# A helical minibinder against YxjI

## The starting design

The starting design was a 63-residue minibinder set against YxjI, a protein from Leuconostoc.

Target sequence: MTKYYLRQRHSVDDGVNIVFDENFQASYLVSGRSGKKNDEIHVQDMSGAVLVRIQQTSFGMLPRFILKYRGHVVGSISLTFGHLGDIVYVRHLNWLISGNFIAGRYFITHNTKKLLSVKPDVRPDGIYNKLTITFDTQTPVHIAIAALLDIWGTKSNPLIKLKWLPGQGNQYELTS

Starting binder sequence: SKYKRYQKRQFKLLIEAFEKNGLDDNAEELKKARDELEKEGADDYTVLDTLFDFSIKLQEALQ

Folding the sequences together gives this model.
């Protein structure tokens, strides 16, 4: 299992969010935003190559996303609302994401196998999403999903779109 | 399945969303799909894929 650290949105300066490995060396870059139709989150390697894109395809009561890996659509995501079991389904990959997204404590599973575990990690320089990844080949995709959920991880109540206003917390910005 | 309570809740919320937006034909179609999936003992991925398809229908109808 491999660990990565993604700084939580509200402790990040405007611009690119750096993803650190177990030795706190920069390993990936996260940029972009989510909240409106056509917003995108990008995960890049350190050379700047875009490995993953999450494009928001809708806004409103049921926000939806297309997940692209190296230019190919590999899945799609609908955020659900409701207080019973915060579950997100990643279509085509058949990944189930479950837990407390507001608290930043959740898992990704496939056929009962845990692929990703996310929990908060408080450090002297900020609060991080600590990602524990089972399969290293899935790392860029897991980082992208963690970044998406960090942005959308406000309250899980049925009015989630009313709590997401432009310019308020929990979004990643593109660097210019 | 372990997700039965979640599935029931998601069907309820999506049916209510169709009804609140005057999309009663879609609401009835979803109720029928729910009942058929339960009768067939459909697996969790098939149920979730169905919920996903109807969420798309709602989104497209509201545009």

The binder met the target through helices 1 and 3. Helix 1 lay along the target loop that carried Thr80, Phe81 and Ile87. Helix 3 crossed the target strands bearing Arg64, Ser78, Tyr89, Arg91 and Leu96, and reached the loop running from target Ser58 to Leu62.

All structures and binding effects described here were computed, and none was measured. Each step made one substitution in the incumbent, the best design up to that point.

## Helix 3 near target Leu62 and Arg64

The first step put glutamine in place of binder Ser55, which only grazed target Leu62 and Ser78. The calculation favored the variant, and it became the incumbent. Gln55 rested against target Leu62 and formed a hydrogen bond with Ser78, so the longer side chain probably spanned a gap that serine had left open.

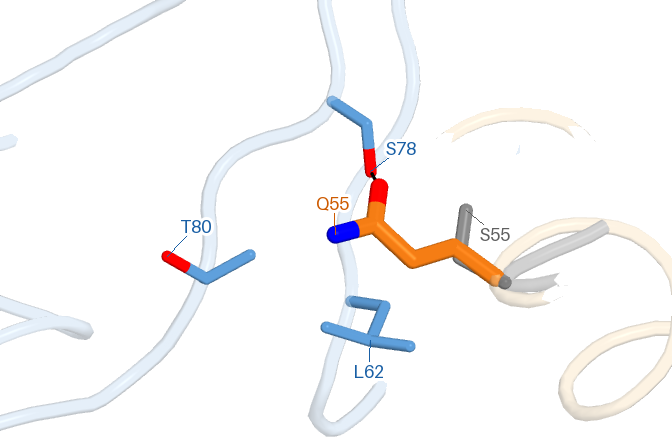
Glutamine (orange) in place of binder Ser55 (gray), with target Leu62, Ser78 and Thr80 in blue and the old binder laid onto the new pose. Only one of the repeated predictions is pictured each time, with dashes for its possible hydrogen bonds; the description keeps to bonds found in a majority of the models.

Next came asparagine in place of that Gln55, the partner of target Leu62 and Ser78. It came out behind in the prediction, and glutamine stayed. Asn55 made only glancing contact with target Leu62, Ser78 and Thr80. Asparagine offered the same amide on a chain one carbon shorter, which suggested that reach mattered here.

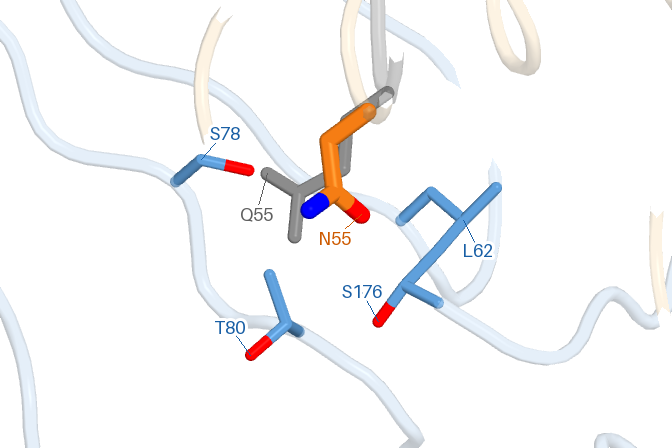
Asparagine in place of binder Gln55, beside target Leu62, Ser78 and Thr80.

Binder Ile56 leaned on target Arg64, and the following step put glutamate in its place. This substitution was disfavored by the calculation. The variant had no reliable pose, so any pairing of the opposite charges could not be judged. Isoleucine may have been useful for covering the hydrocarbon stretch of the arginine side chain.

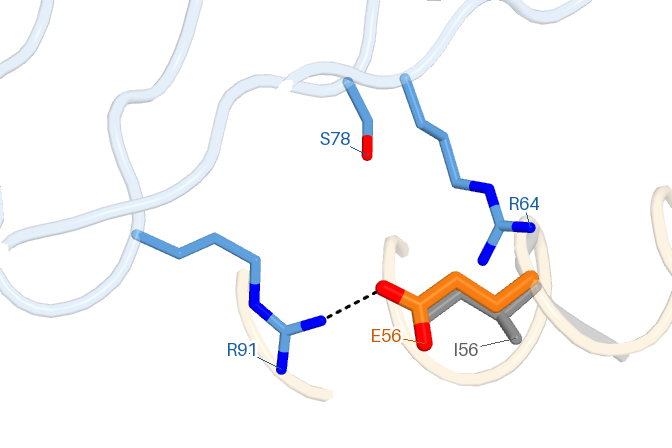
Glutamate in place of binder Ile56, with target Arg64, Ser78 and Arg91.

Tyrosine was then tried in place of binder Gln59, which in the incumbent touched target Ser58 and hydrogen-bonded to the backbone of target Phe59. The variant fell far behind in the prediction. Its placement was uncertain, but a bulky, rigid ring plausibly could not reproduce the fit of a flexible amide against this loop.

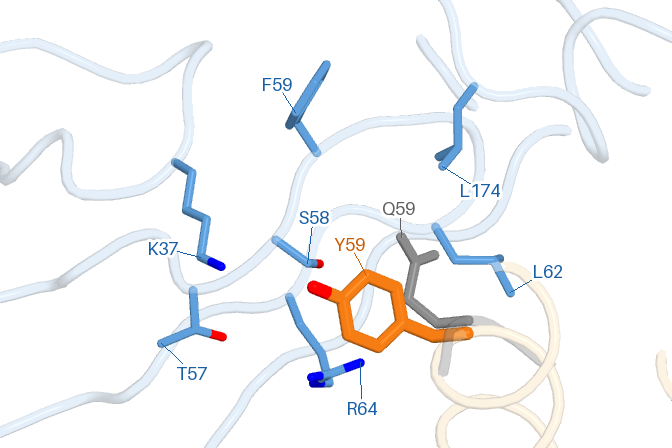
Tyrosine in place of binder Gln59, with the variant laid onto the earlier design's pose near target Ser58, Phe59, Leu62 and Arg64.

Another step placed proline where binder Leu58 had lightly brushed target Met61 and Leu62. The calculation strongly disfavored it and gave no dependable pose. Since the leucine had touched so little, the likelier cause lay in the binder's backbone: proline, lacking an amide hydrogen, would be expected to disrupt helix 3.

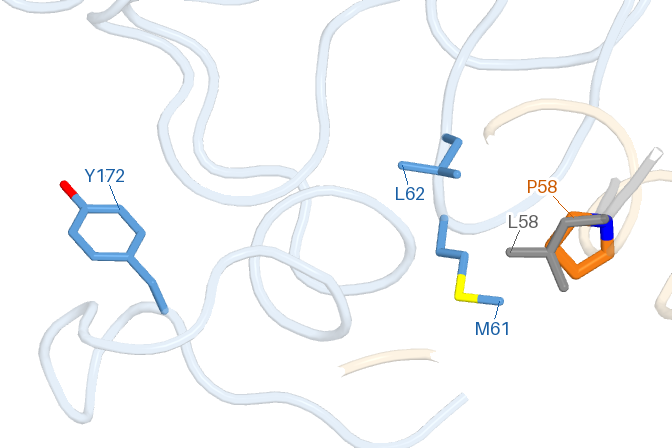
Proline in place of binder Leu58, near target Met61, Leu62 and Tyr172.

## Along helix 1

Alanine went in place of binder Leu13, which had only marginal contact with target Phe81. The prediction was about level, and the incumbent was kept. Ala13 held no lasting contact, while binder Arg9 gained a salt bridge to target Asp86 and binder Gln59 a hydrogen bond to target Ser58. Either the leucine contributed little in this design, or those gains offset its loss.

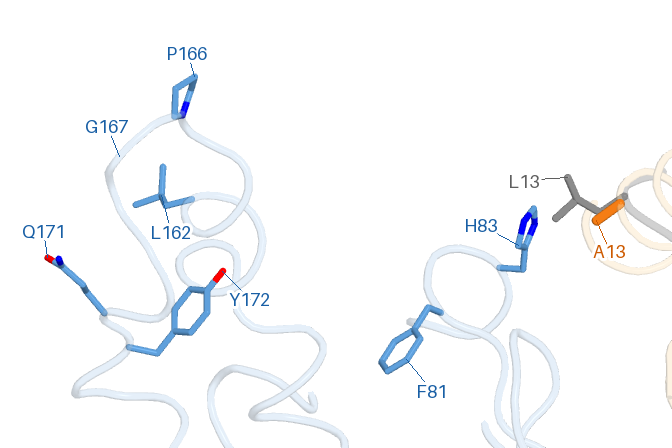
Alanine in place of binder Leu13, with target residues including Phe81 and His83.

Farther along, histidine was put in place of binder Lys20, which had no persistent contact with the target. This variant came out behind in the prediction. It could not be positioned with confidence, and the contacts offered no explanation.

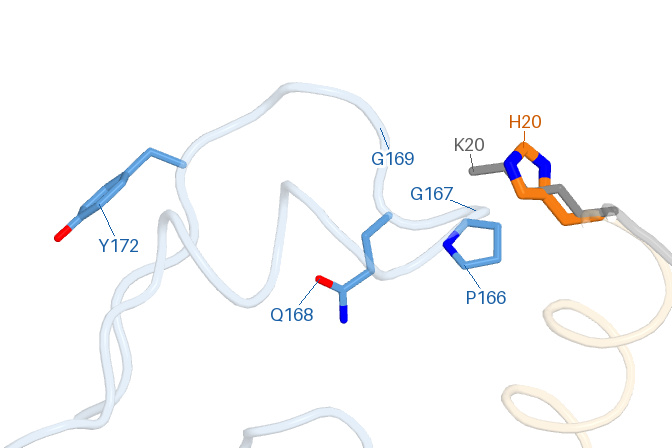
Histidine in place of binder Lys20, with target Pro166, Gly167, Gln168, Gly169 and Tyr172.

The next substitution was leucine in place of binder Arg9, which in the incumbent lay against target His83. The calculation showed no real preference, so arginine remained. Leu9 settled against target Gly82 instead, suggesting that a positive charge was not essential at this position.

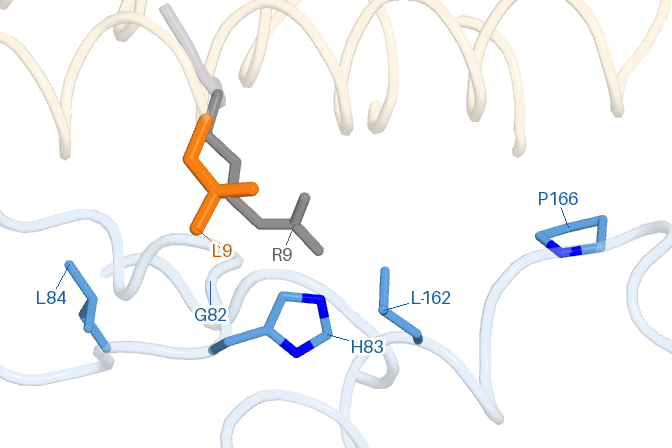
Leucine in place of binder Arg9, beside target Gly82, His83 and Leu84.

Isoleucine was then tried in place of binder Lys20, still without a steady partner on the target. It was disfavored by the calculation. Ile20 found no partner either, although the pose shifted and binder Gln59 gained a hydrogen bond to target Ser58. These contacts did not account for the loss. With histidine also behind, lysine may have helped indirectly, through its charge or its tendency to form a helix.

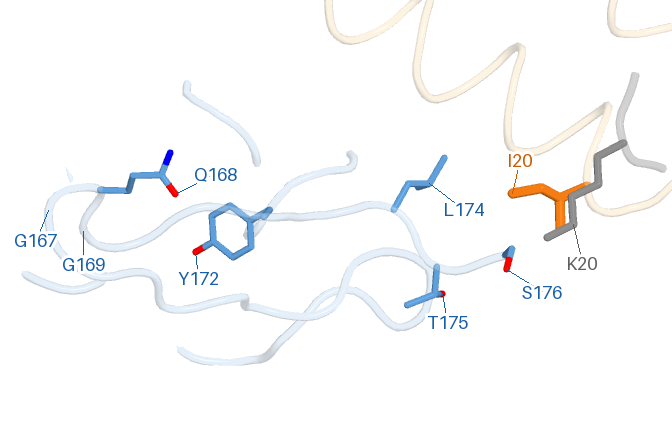
Isoleucine in place of binder Lys20, with target residues including Gln168, Tyr172 and Leu174.

## Helix 3 across the target strands

Binder Phe52 lay over target Arg64, Ser76, Ile77, Ser78, Tyr89 and Arg91, and one step put glycine in its place. The prediction ranked the variant behind the incumbent. No trustworthy pose emerged, but removing the ring presumably left this broad patch uncovered, and glycine may also have loosened the helix.

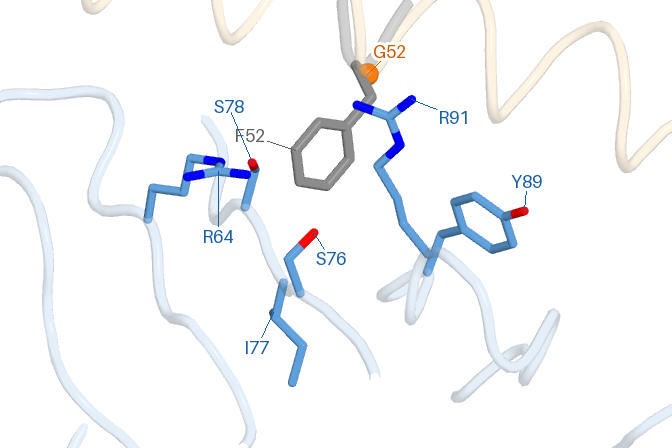
Glycine in place of binder Phe52, over target Arg64, Ser76, Ile77, Ser78, Tyr89 and Arg91.

Glutamine followed in place of binder Ile56, the residue resting on target Arg64. The calculation disfavored it, and its pose was unresolved. Both a charged and a neutral polar side chain had now trailed isoleucine, which pointed to lost nonpolar packing more than to charge.

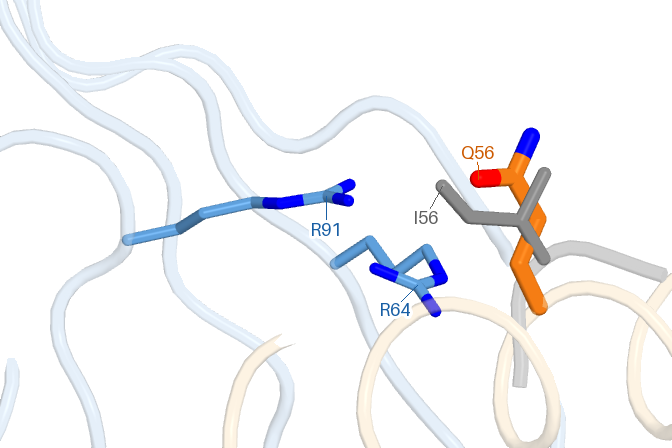
Glutamine in place of binder Ile56, near target Arg64 and Arg91.

The next step put phenylalanine in place of binder Leu48, which in the incumbent packed against target Tyr89. The variant came out far ahead in the prediction and became the incumbent, carrying Gln55 with it. Phe48 contacted target Ile87 and Leu96 as well as Tyr89. The pose shifted, binder Asp49 gained a backbone hydrogen bond with target Arg91, and the binder's own Leu62 met target Trp164. The larger ring probably filled this hydrophobic patch more completely than leucine had.

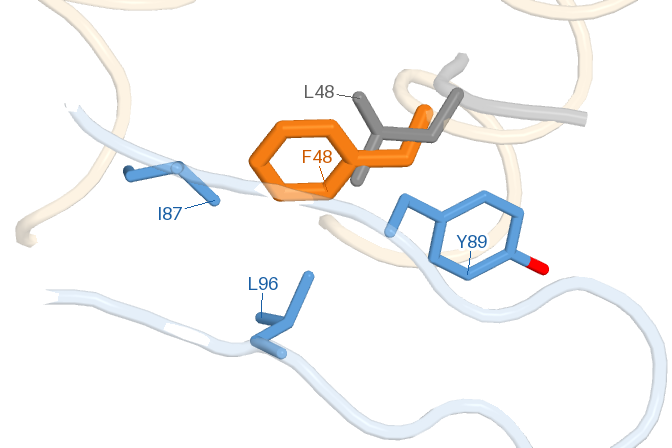
Phenylalanine in place of binder Leu48, with target Ile87, Tyr89 and Leu96.

## Helix 1 near target Phe81 and Ile87

Methionine was put in place of binder Tyr6, which hydrogen-bonded to target Thr80 and the backbone of target Ile87 while lying against Asp86 and Ile87. The calculation favored the substitution, and Met6 joined Phe48 and Gln55 in the incumbent. Methionine itself touched only target Ile87, but the binder moved. Binder Gln10 now packed against target Phe81 and bonded to the Ile87 backbone, binder Gln55 gained a hydrogen bond to target Thr80, and binder Leu62 left target Trp164. The slimmer, more flexible side chain may have let other residues seat better.

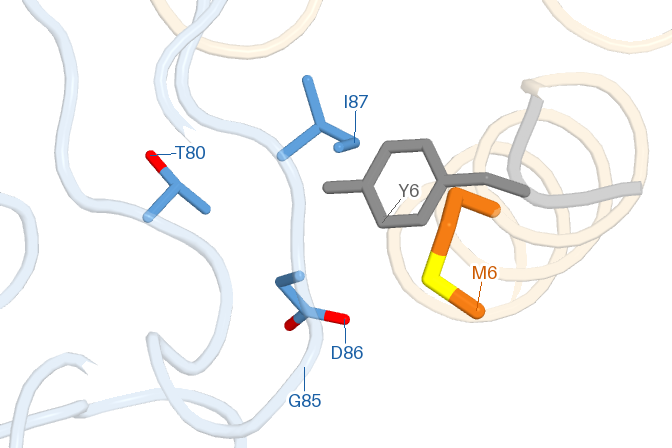
Methionine in place of binder Tyr6, beside target Thr80, Gly85, Asp86 and Ile87.

Isoleucine then went in place of binder Gln10, with its contact to target Phe81 and its hydrogen bond to the target Ile87 backbone. The result was far behind in the prediction. Ile10 scarcely reached target Ile87, although binder Gln59 gained a hydrogen bond to the backbone of target Leu62. A likely cost was the loss of the amide, since a hydrocarbon side chain could not bond to the target's backbone.

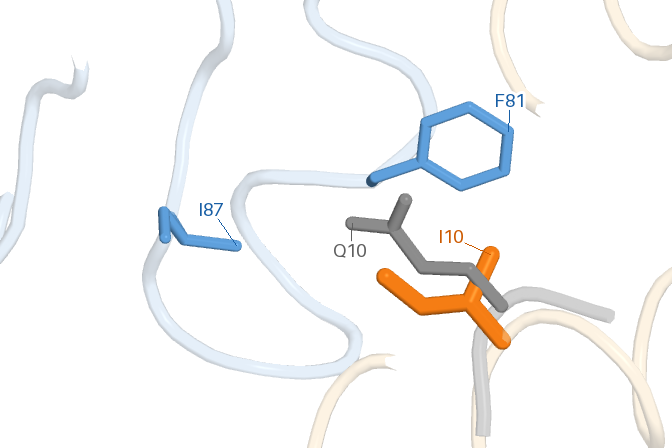
Isoleucine in place of binder Gln10, with target Phe81 and Ile87.

Leucine was also tried in place of binder Gln10, starting from the same contacts with target Phe81 and Ile87. It was strongly disfavored by the calculation. Leu10 packed against both residues but made no hydrogen bond, and the pose shifted. Binder Leu13 lost target Phe81, binder Tyr45 lost its bond to the target Asn94 backbone, and binder Asp49 came off target Tyr89. Taken together, isoleucine and leucine suggested that nonpolar packing could not replace the glutamine's hydrogen bond.

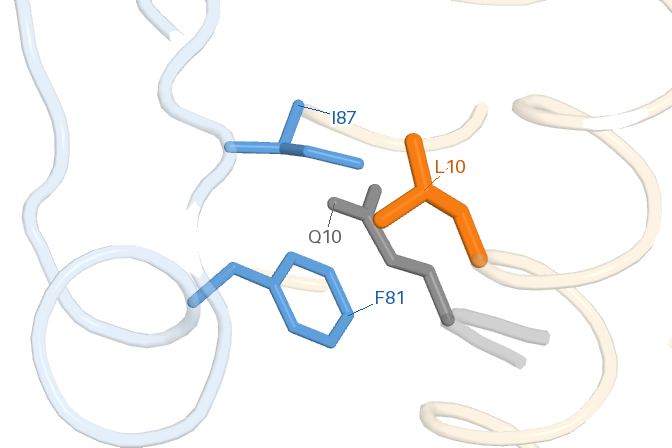
Leucine in place of binder Gln10, with target Phe81 and Ile87.

## The patch around target Ser78 and Arg91

Glutamate was put in place of binder Phe52, whose ring still covered target Arg64, Ser76, Ile77, Ser78, Tyr89 and Arg91. The variant came out far behind in the prediction. Glu52 hydrogen-bonded to target Ser78 and touched Arg91, leaving the rest of the patch. Binder Gln55 lost its own bond to target Ser78 and binder Gln10 lost target Phe81, while binder Leu62 gained contact with target Leu62. As with glycine, the probable cause was the missing broad, flat surface of the ring.

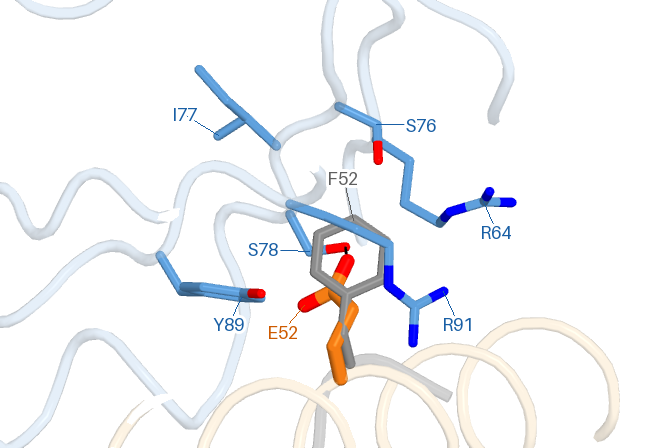
Glutamate in place of binder Phe52, over target Arg64, Ser76, Ile77, Ser78, Tyr89 and Arg91.

## The whole interface

The best design of the series had methionine in place of Tyr6, phenylalanine in place of Leu48 and glutamine in place of Ser55. It came out far ahead of the starting design in the prediction, and its interface was modelled with confidence.

Final binder sequence: SKYKRMQKRQFKLLIEAFEKNGLDDNAEELKKARDELEKEGADDYTVFDTLFDFQIKLQEALQ

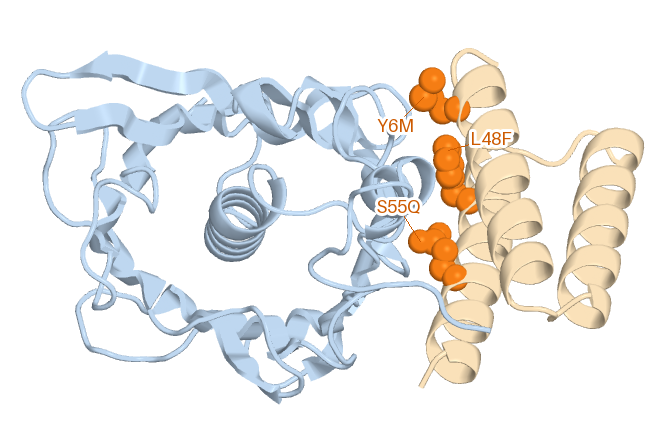
The final complex, with the target in pale blue, the binder in pale orange and the side chains that differ from the start as orange spheres.

The predictions favored a binder with aromatic rings over the target's strands: Phe48 on target Ile87, Tyr89 and Leu96, and Phe52 on the neighboring patch around target Ser78 and Arg91. Beside these, they preferred nonpolar Ile56 against target Arg64, and methionine over tyrosine at binder position 6.

They also favored long, neutral amides where hydrogen bonds were within reach. In the final model, binder Gln10 bonded to the target Ile87 backbone, Gln55 to target Ser78 and Thr80, and Gln59 to target Arg64. Binder Tyr3 and Tyr45 lay on target Leu96, and binder Asp49 and Asp53 formed salt bridges with target Arg91, though none of these was varied. Binder positions 9 and 13 each tolerated the one substitution tried.

By these predictions, the things to avoid in the binder were removing the ring at 52, putting aliphatic side chains at 10 or polar ones at 56, shortening 55, and placing tyrosine at 59 or proline at 58. They also favored keeping Lys20 over histidine or isoleucine, even though it had no steady contact with the target.